# Mutating an antibody Fv against a bacterial OmpR/PhoB-type domain

The target was a bacterial protein containing an OmpR/PhoB-type domain, a winged-helix fold best known for binding DNA. The sequence used may be just one domain of the full protein.

Target sequence: MNYKGPAVDVEETTGRLWRFSDYEFDELRRELRTKGKPVELESKPLEILLQLLLHAGEVVTKEELLESVWPDVMVVDGSLATAVSKLRKAMGDEDHPAVVTVPRVGYRLAVPVYCKSVAALPARN

Starting antibody Fv: VH: EVQLVESGGGLVQPGGSLRLSCAASGYTFSYDLMNWVRQAPGKGLEWVGDILINKGNTNYNQNFKDRFTISRDKSKNTAYLQMNSLRAEDTAVYYCAREPLNSPGNPSFLYWGQGTLVTVSS VL: DIQMTQSPSSLSASVGDRVTITCRASESVYYDGINYLNWFQQKPGKAPKLLIYSGSNLESGVPSRFSGSGSGTDFTLTISSLQPEDFATYYCHQTGFDGTAFGQGTKVEIK

Structure prediction before any mutation:
């Protein structure tokens, strides 16, 4: 299968709405919702979730997550593990079926993910 | 059928270099760690390092990090072990072993190559 | 780095004996409900063969006289009735959070 859809230069004027399991993630607002209700979550766990969504089904390495989420800081793996734990708790991912640890390597979002571009059109009439 | 074949071993003098290859066949999944494991004559198994085939990230046993480099050619489904500044104690059979990154509860390290002998002697 | 210590380093046994080999990890290898601990058998001139994965799961085709037990840091491989083909070297192996390592090996020899 070689279809990737049209190449679209999607920048600040559009966001992506991500759906997986019973969750929706609004990329522009950095908001996670389940069954219409907001989920409280700190910014670092939310950034981790975005990276996992961007690479859904693939392993995202610890190094990639550290560079993306903590770009200018020396952090130990404990910081990443703590943020992933908070993400899992917020998602009710108690047995880790959605956010899977891959020892020595990183993490993977192991559920089907759907995404669409959502125009951020706040009334350009 | 999954198969791993190491090659590139041989006799080399101390201070020399060799590059070993581990060619994989019989599967198309690219989300594997390929591991290098060595065994000196009469000794136990020693992990050298690994590489994530699809992304190229590596992990090393610290004893080897300065002298050994692991790389891959994803198009050939092949991992490499570049060994530099070889010493007599690096004499060993070098194996590669596949570690799939699918389900955590499934077996890994089921598939090993036959090994390739590296002899470092003057 | 997690260090793996096997005991004993070697043992002599007769056909029919019960053999027990222990493996201790310097840190827990238990993550997300799984013990990341394997047991291998190796005969001279051959690559290692997987016997037990996830601490206690018997690999397909491995005789039921082999069993693995333990959790966290302490693991045991048991051969309930040693057979002639079981004289080999056995290794524990962990794929823990920050690295991977093998135990030193346990050579099982005929008495």

Residues are numbered sequentially along each chain, without an antibody numbering scheme, and binder residues are labelled heavy or light. Nothing here was measured: every structure and outcome came from a model that predicts structures.

The site on the target combined a strand and loop stretch from Pro97 to Arg108, a neighbouring segment from Gly57 to Glu64, and the helical residue Arg88. In the starting model, heavy Asp50 and Glu99 formed salt bridges with target Arg104. Heavy Lys55 paired with target Glu64, light Asp32 with target Arg88, and light Asp98 with target Lys62. Heavy Leu33 and Leu101 lay against target Val105, and light Tyr36 against target Pro103.

Each trial was built on the running best and compared with it.

## Trial 1: light p.Gly99Ala

Light p.Gly99Ala, in CDR-L3, was predicted to be harmless, with no clear gain. Glycine and alanine both only grazed target Arg104, while light Tyr31 picked up packing against target Thr101. There seemed to be room for a methyl group but little for it to do. The starting design remained the running best.

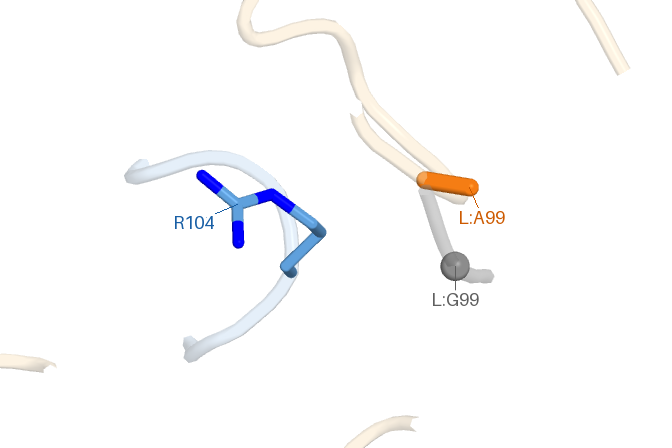
Light p.Gly99Ala beside target Arg104, with the old side chain in gray, the new one in orange and target residues in blue. Dashes in these pictures mark polar contacts in a single prediction; the discussion ignores those that don't recur across predictions.

## Trial 2: heavy p.Leu101Arg / light p.Asp32Trp

With heavy p.Leu101Arg / light p.Asp32Trp, predicted affinity was much lower. In CDR-H3, heavy Leu101 had rested on target Val102 and Val105. In CDR-L1, light Asp32 had bridged to target Arg88 and hydrogen-bonded to target Thr101. The variant could not be placed reliably. A charge against valines and an indole in place of a salt bridge are both plausible liabilities, and either could have been responsible.

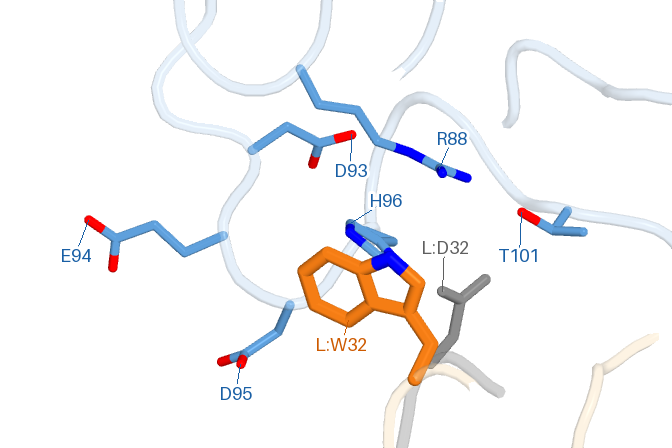
Light p.Asp32Trp laid onto the earlier design's pose, near target Arg88, His96 and Thr101.

## Trial 3: light p.Asp98Trp

Light p.Asp98Trp came out behind in the prediction. This CDR-L3 aspartate had formed a salt bridge with target Lys62, although it also sat close to the like-charged target Asp77. With tryptophan, the model was unsure how the partners met. Any relief from repulsion was probably outweighed by the lost ion pair or the added bulk.

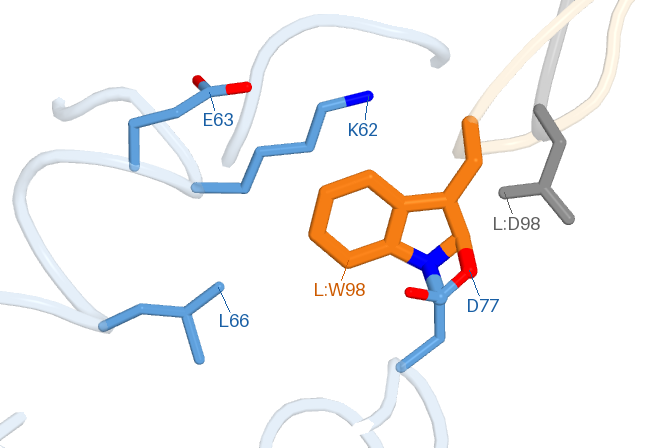
Light p.Asp98Trp among target Lys62, Glu63, Leu66 and Asp77.

## Trial 4: light p.Tyr36Lys

The modelled interaction got weaker with light p.Tyr36Lys. The CDR-L1 tyrosine had leaned on target Pro103, and the lysine variant gave no dependable complex. Aromatic faces pair well with proline rings, and a flexible, charged chain was likely a poor substitute.

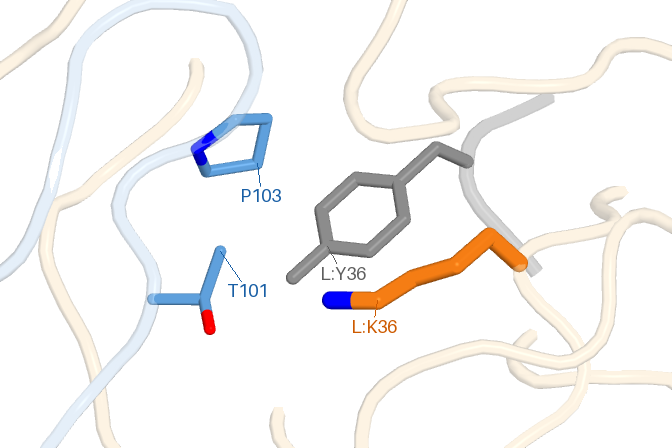
Light p.Tyr36Lys next to target Thr101 and Pro103.

## Trial 5: heavy p.Asn102Trp / light p.Gly96Ala

The pair heavy p.Asn102Trp / light p.Gly96Ala was predicted to be very damaging. Heavy Asn102, in CDR-H3, had only brushed target Arg108, and light Gly96, in CDR-L3, had made marginal contact with target Pro103 and Arg104. The variant's placement was uncertain. Those faint contacts did not explain the loss, though both mutations added volume and may have crowded the interface.

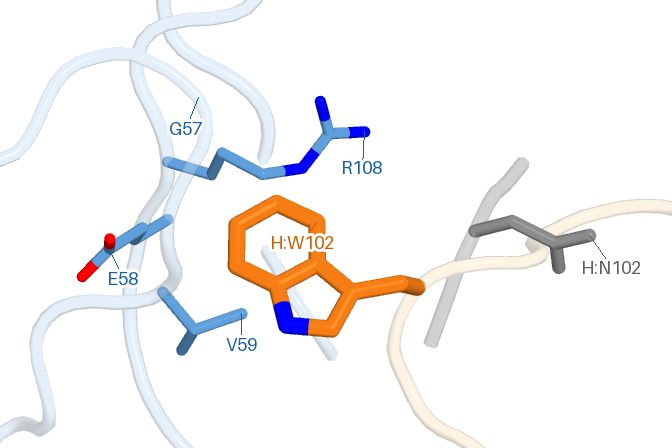
Heavy p.Asn102Trp near target Gly57, Glu58, Val59 and Arg108.

## Trial 6: heavy p.Leu33Phe / p.Asp50Tyr

Heavy p.Leu33Phe / p.Asp50Tyr came out far behind in the prediction. Heavy Leu33, in CDR-H1, had packed against target Val105, and heavy Asp50, in CDR-H2, had helped neutralise target Arg104. No trustworthy arrangement emerged with the aromatics. Losing the carboxylate was a likely cost, but its effect could not be separated from that of the bulkier phenylalanine.

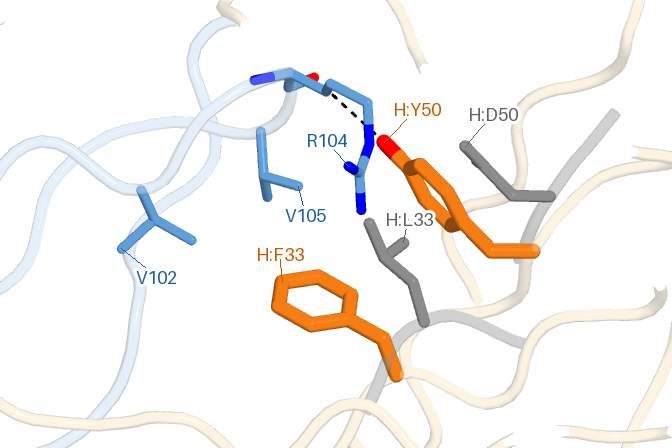
Heavy p.Leu33Phe / p.Asp50Tyr facing target Val102, Arg104 and Val105.

## Trial 7: heavy p.Tyr31Glu

Heavy p.Tyr31Glu was predicted to be helpful. The CDR-H1 tyrosine had packed against target Glu58 and hydrogen-bonded to it. Glutamate instead lay on target Val59 and hydrogen-bonded to its backbone, and heavy Leu101 gained a backbone hydrogen bond to target Arg108. An acid near target Glu58 looks unpromising, but a carboxylate is a good acceptor for a main-chain amide, which may account for the gain. This variant became the running best.

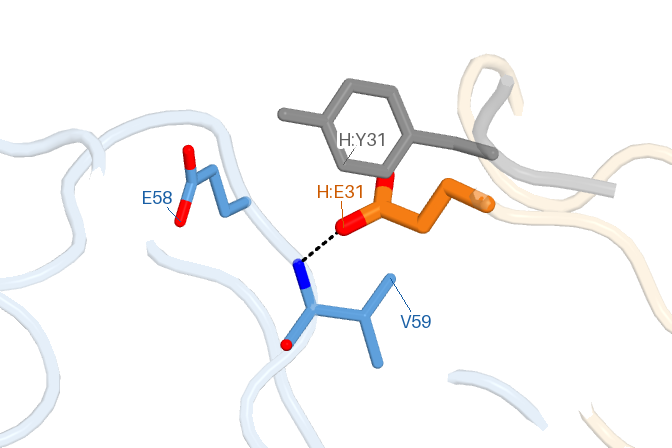
Heavy p.Tyr31Glu alongside target Glu58 and Val59.

## Trial 8: heavy p.Asn35Tyr

Predicted affinity was far lower with heavy p.Asn35Tyr. The asparagine, at the end of CDR-H1, had been just within reach of target Arg104, and the tyrosine variant could not be docked with any certainty. This position usually lies deep, near the junction of the heavy and light domains, so a ring may have filled space the arginine needed.

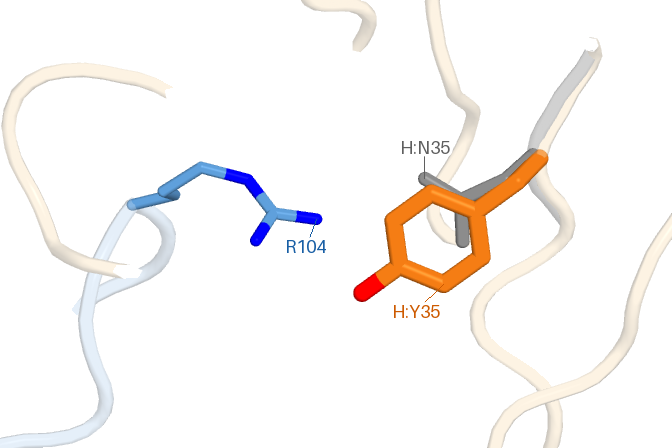
Heavy p.Asn35Tyr laid onto the earlier design's pose, with target Arg104.

## Trial 9: heavy p.Glu31Tyr / p.Asn54Tyr

Heavy p.Glu31Tyr / p.Asn54Tyr made the modelled interaction much weaker. The restored heavy Tyr31 only skimmed target Glu58 and Val59, losing the glutamate's backbone hydrogen bond. Heavy position 54, in CDR-H2, had no consistent target contact with either side chain. The reversion probably explained part of the drop, in line with trial 7, but an indirect cost from heavy Tyr54 was also possible.

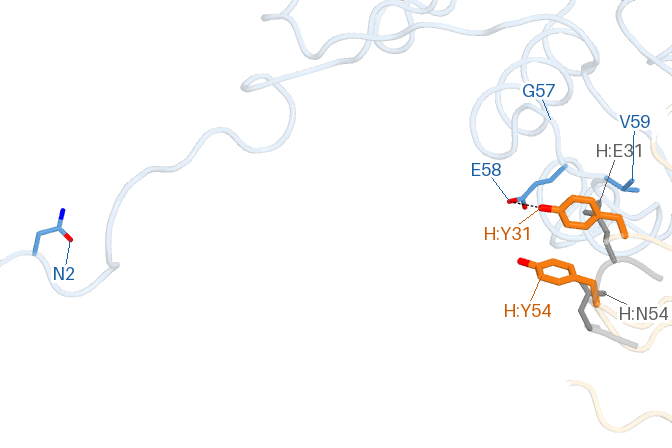
Heavy p.Glu31Tyr / p.Asn54Tyr near target Asn2, Gly57, Glu58 and Val59.

## Trial 10: heavy p.Asn102Ala

Heavy p.Asn102Ala was predicted to be tolerated, leaving the running best unchanged. Where asparagine had scarcely reached target Arg108, alanine hydrogen-bonded to it through its own backbone. The amide side chain therefore looked dispensable, suggesting that trial 5 had suffered from added bulk at one position or the other.

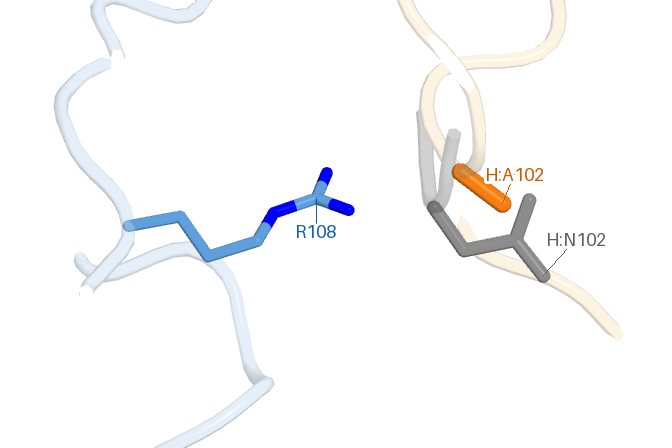
Heavy p.Asn102Ala beside target Arg108.

## Trial 11: heavy p.Glu31Ala / light p.Tyr36His

The combination heavy p.Glu31Ala / light p.Tyr36His was predicted to be harmful. Heavy Ala31 no longer engaged target Val59, light His36 kept only a glancing contact with target Pro103, and heavy Leu101 lost its packing on target Val105. Both new side chains seemed too small to replace the old contacts, although their shares of the loss were unresolved.

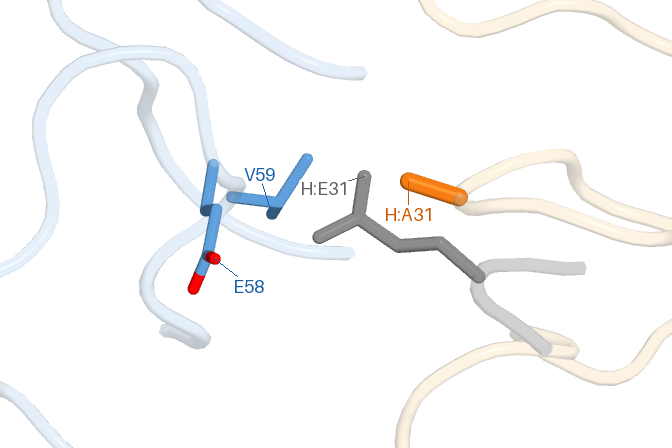
Heavy p.Glu31Ala opposite target Glu58 and Val59.

## Trial 12: heavy p.Asn106Pro / light p.Phe97Leu

Heavy p.Asn106Pro / light p.Phe97Leu came out ahead in the prediction. Heavy position 106, in CDR-H3, made no lasting target contact before or after. In CDR-L3, light Phe97 had packed on target Thr101 and Pro103, whereas leucine formed a main-chain hydrogen bond with the backbone of target Arg104, as phenylalanine had in the starting model. Light Tyr31 now lay against target Thr101, and heavy Leu52 gained packing on target Val105 while heavy Leu101 lost it.

The smaller leucine may have let its loop settle, or proline may have stiffened CDR-H3. Neither was tested alone, and both were carried forward in the new running best.

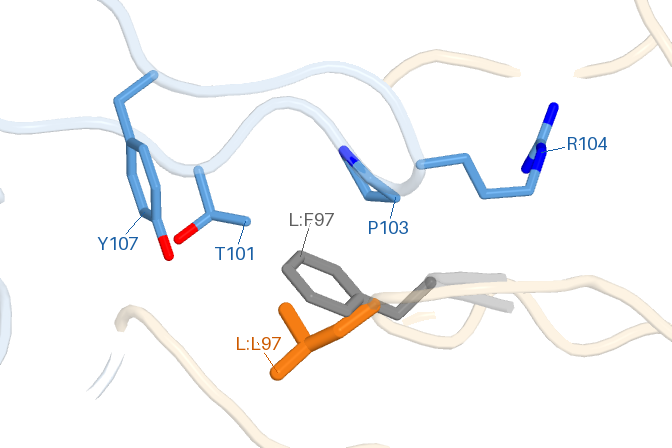
Light p.Phe97Leu near target Thr101, Pro103, Arg104 and Tyr107.

## Trial 13: light p.Glu59Gln

Light p.Glu59Gln was predicted to be neutral and was not kept. Neither side chain at this CDR-L2 position engaged the target, which probably explains why removing the charge mattered so little. Elsewhere, heavy Glu31 came close to the like-charged target Glu58 without an evident net penalty.

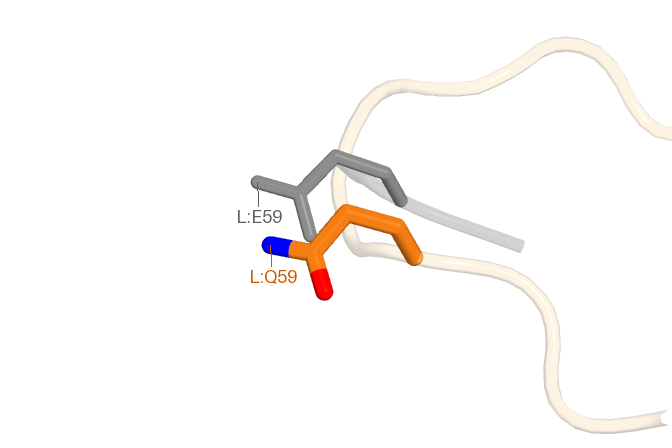
Light p.Glu59Gln, with no target residue close enough to be drawn.

## Trial 14: light p.Asp32Ala / p.Thr100Asp

With light p.Asp32Ala / p.Thr100Asp, the modelled interaction got far weaker. Light Asp32 had paired with target Arg88, packed on target Pro97 and Thr101, and hydrogen-bonded to both the side chain and backbone of that threonine. Light Thr100, in CDR-L3, had rested against target Arg104. The model found no convincing placement for the variant.

As in trial 2, removing light Asp32 accompanied a large loss, but again alongside another mutation. The new aspartate may also have been unwelcome near an arginine that already had acidic partners.

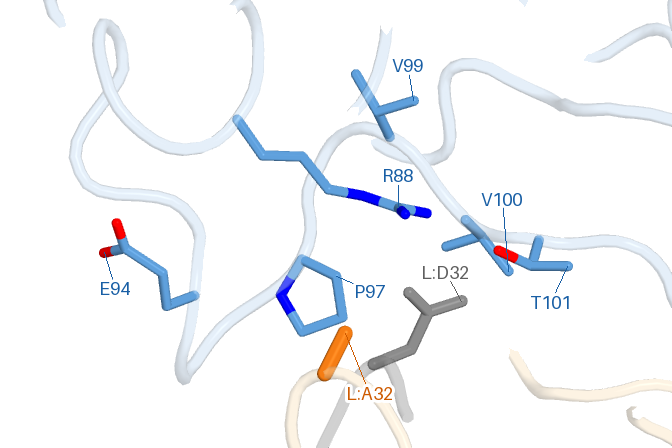
Light p.Asp32Ala near target Arg88, Pro97, Val100 and Thr101.

## Trial 15: heavy p.Phe109Pro

Predicted affinity was lower with heavy p.Phe109Pro. The CDR-H3 phenylalanine had only a fringe contact with target Arg104, and proline had none that persisted. Heavy Leu101 regained target Val105, and light Gly96 gained a backbone hydrogen bond with the main chain of target Arg104, so the contacts did not explain the outcome. The phenylalanine may have supported the base of the loop.

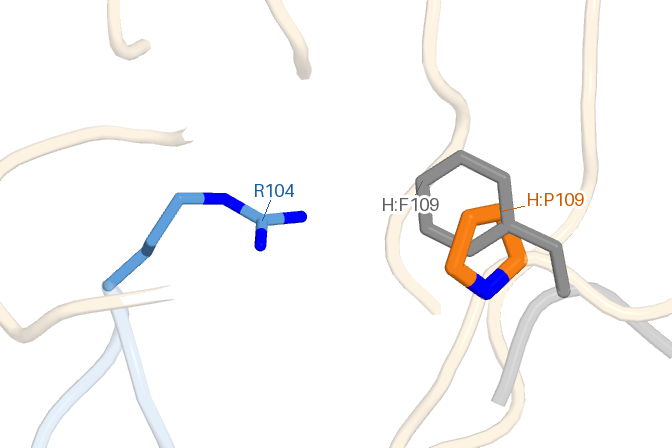
Heavy p.Phe109Pro with target Arg104.

## Trial 16: heavy p.Ile53Thr / light p.Tyr36Trp

The pair heavy p.Ile53Thr / light p.Tyr36Trp was predicted to be advantageous. Heavy position 53, in CDR-H2, stayed out of regular contact with the target, and light Trp36 packed on target Pro103 as tyrosine had. The gain came despite heavy Lys55 losing its hydrogen bond to the backbone of target Val59.

A broader aromatic face on the proline would fit the poorer results with lysine and histidine, but the threonine could also have contributed. Both mutations passed into the running best.

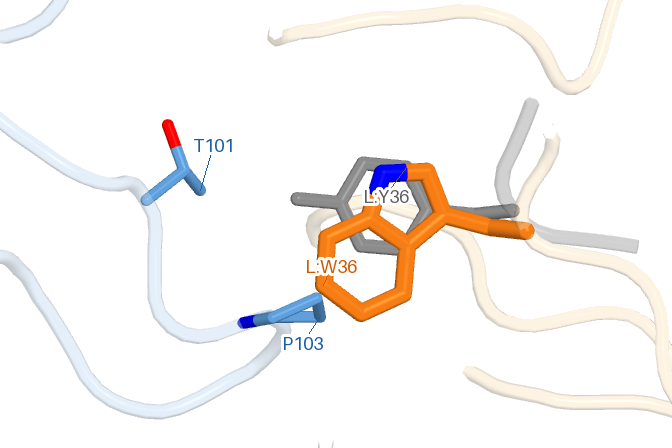
Light p.Tyr36Trp next to target Thr101 and Pro103.

## Trial 17: heavy p.Leu52Pro

Heavy p.Leu52Pro was predicted to be severely damaging. The CDR-H2 leucine had packed on target Val105, which proline hardly reached. Heavy Glu31 also lost its packing on target Glu58 and Val59 and its hydrogen bond to the latter's backbone. New contacts from heavy Lys55 to target Thr61 and from light Thr95 to target Arg104 did not compensate. Proline probably both removed hydrophobic surface and shifted how the heavy chain sat.

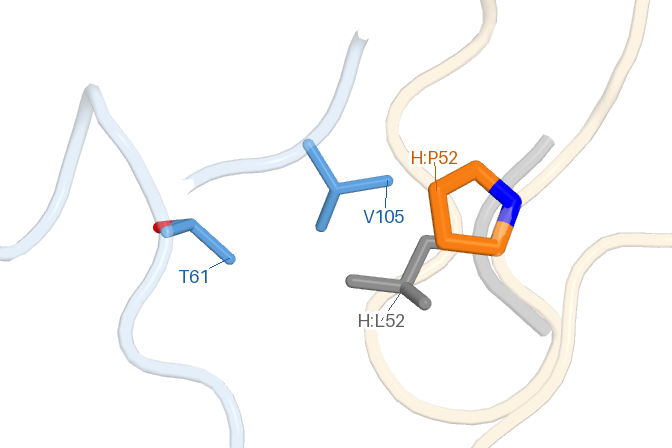
Heavy p.Leu52Pro near target Thr61 and Val105.

## The final design

The overall best was the design from trial 16, carrying heavy p.Tyr31Glu / p.Ile53Thr / p.Asn106Pro and light p.Tyr36Trp / p.Phe97Leu. It came out far ahead of the start in the prediction, with a confidently modelled interface.

Final sequence: VH: EVQLVESGGGLVQPGGSLRLSCAASGYTFSEDLMNWVRQAPGKGLEWVGDILTNKGNTNYNQNFKDRFTISRDKSKNTAYLQMNSLRAEDTAVYYCAREPLNSPGPPSFLYWGQGTLVTVSS VL: DIQMTQSPSSLSASVGDRVTITCRASESVYYDGINWLNWFQQKPGKAPKLLIYSGSNLESGVPSRFSGSGSGTDFTLTISSLQPEDFATYYCHQTGLDGTAFGQGTKVEIK

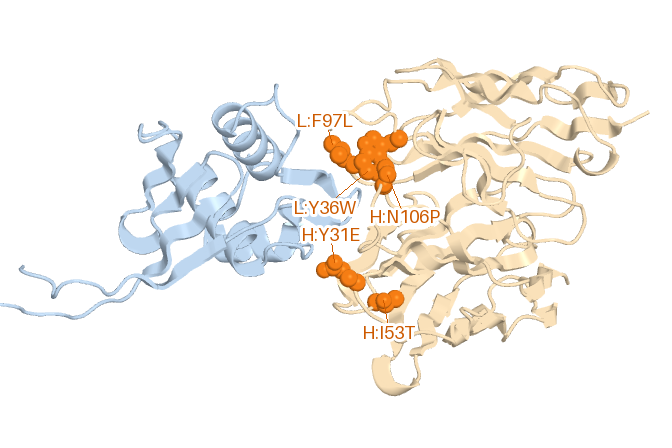
The whole final complex, with the target in pale blue, the binder in pale orange and the side chains that differ from the start as orange spheres.

## What this target wants from a binder

The predictions favored a close-fitting, acidic pocket for target Arg104. In the final model, heavy Asp50 and Glu99 supplied the charge, heavy Asn35 a hydrogen bond, and heavy Trp47 and light Thr100 the walls. Heavy Asn59 and the main chain of light Leu97 held the arginine's backbone.

Beside that pocket, the predictions favored a large aromatic at light 36 against target Pro103, and leucines at heavy 33, 52 and 101 against target Val105 and Val102. Further out, they favored glutamate at heavy 31 for the backbone of target Val59, aspartate at light 98 for target Lys62 and, on paired evidence only, aspartate at light 32 for target Arg88 and Thr101. Heavy Lys55 kept its salt bridge to target Glu64 but was never varied.

The predictions went against bulky rings in the arginine pocket or in place of salt-bridging aspartates, lysine on target Pro103, and proline at heavy 52 or 109. Small changes at light 59, light 99 and heavy 102 brought neither a predicted gain nor a clear cost.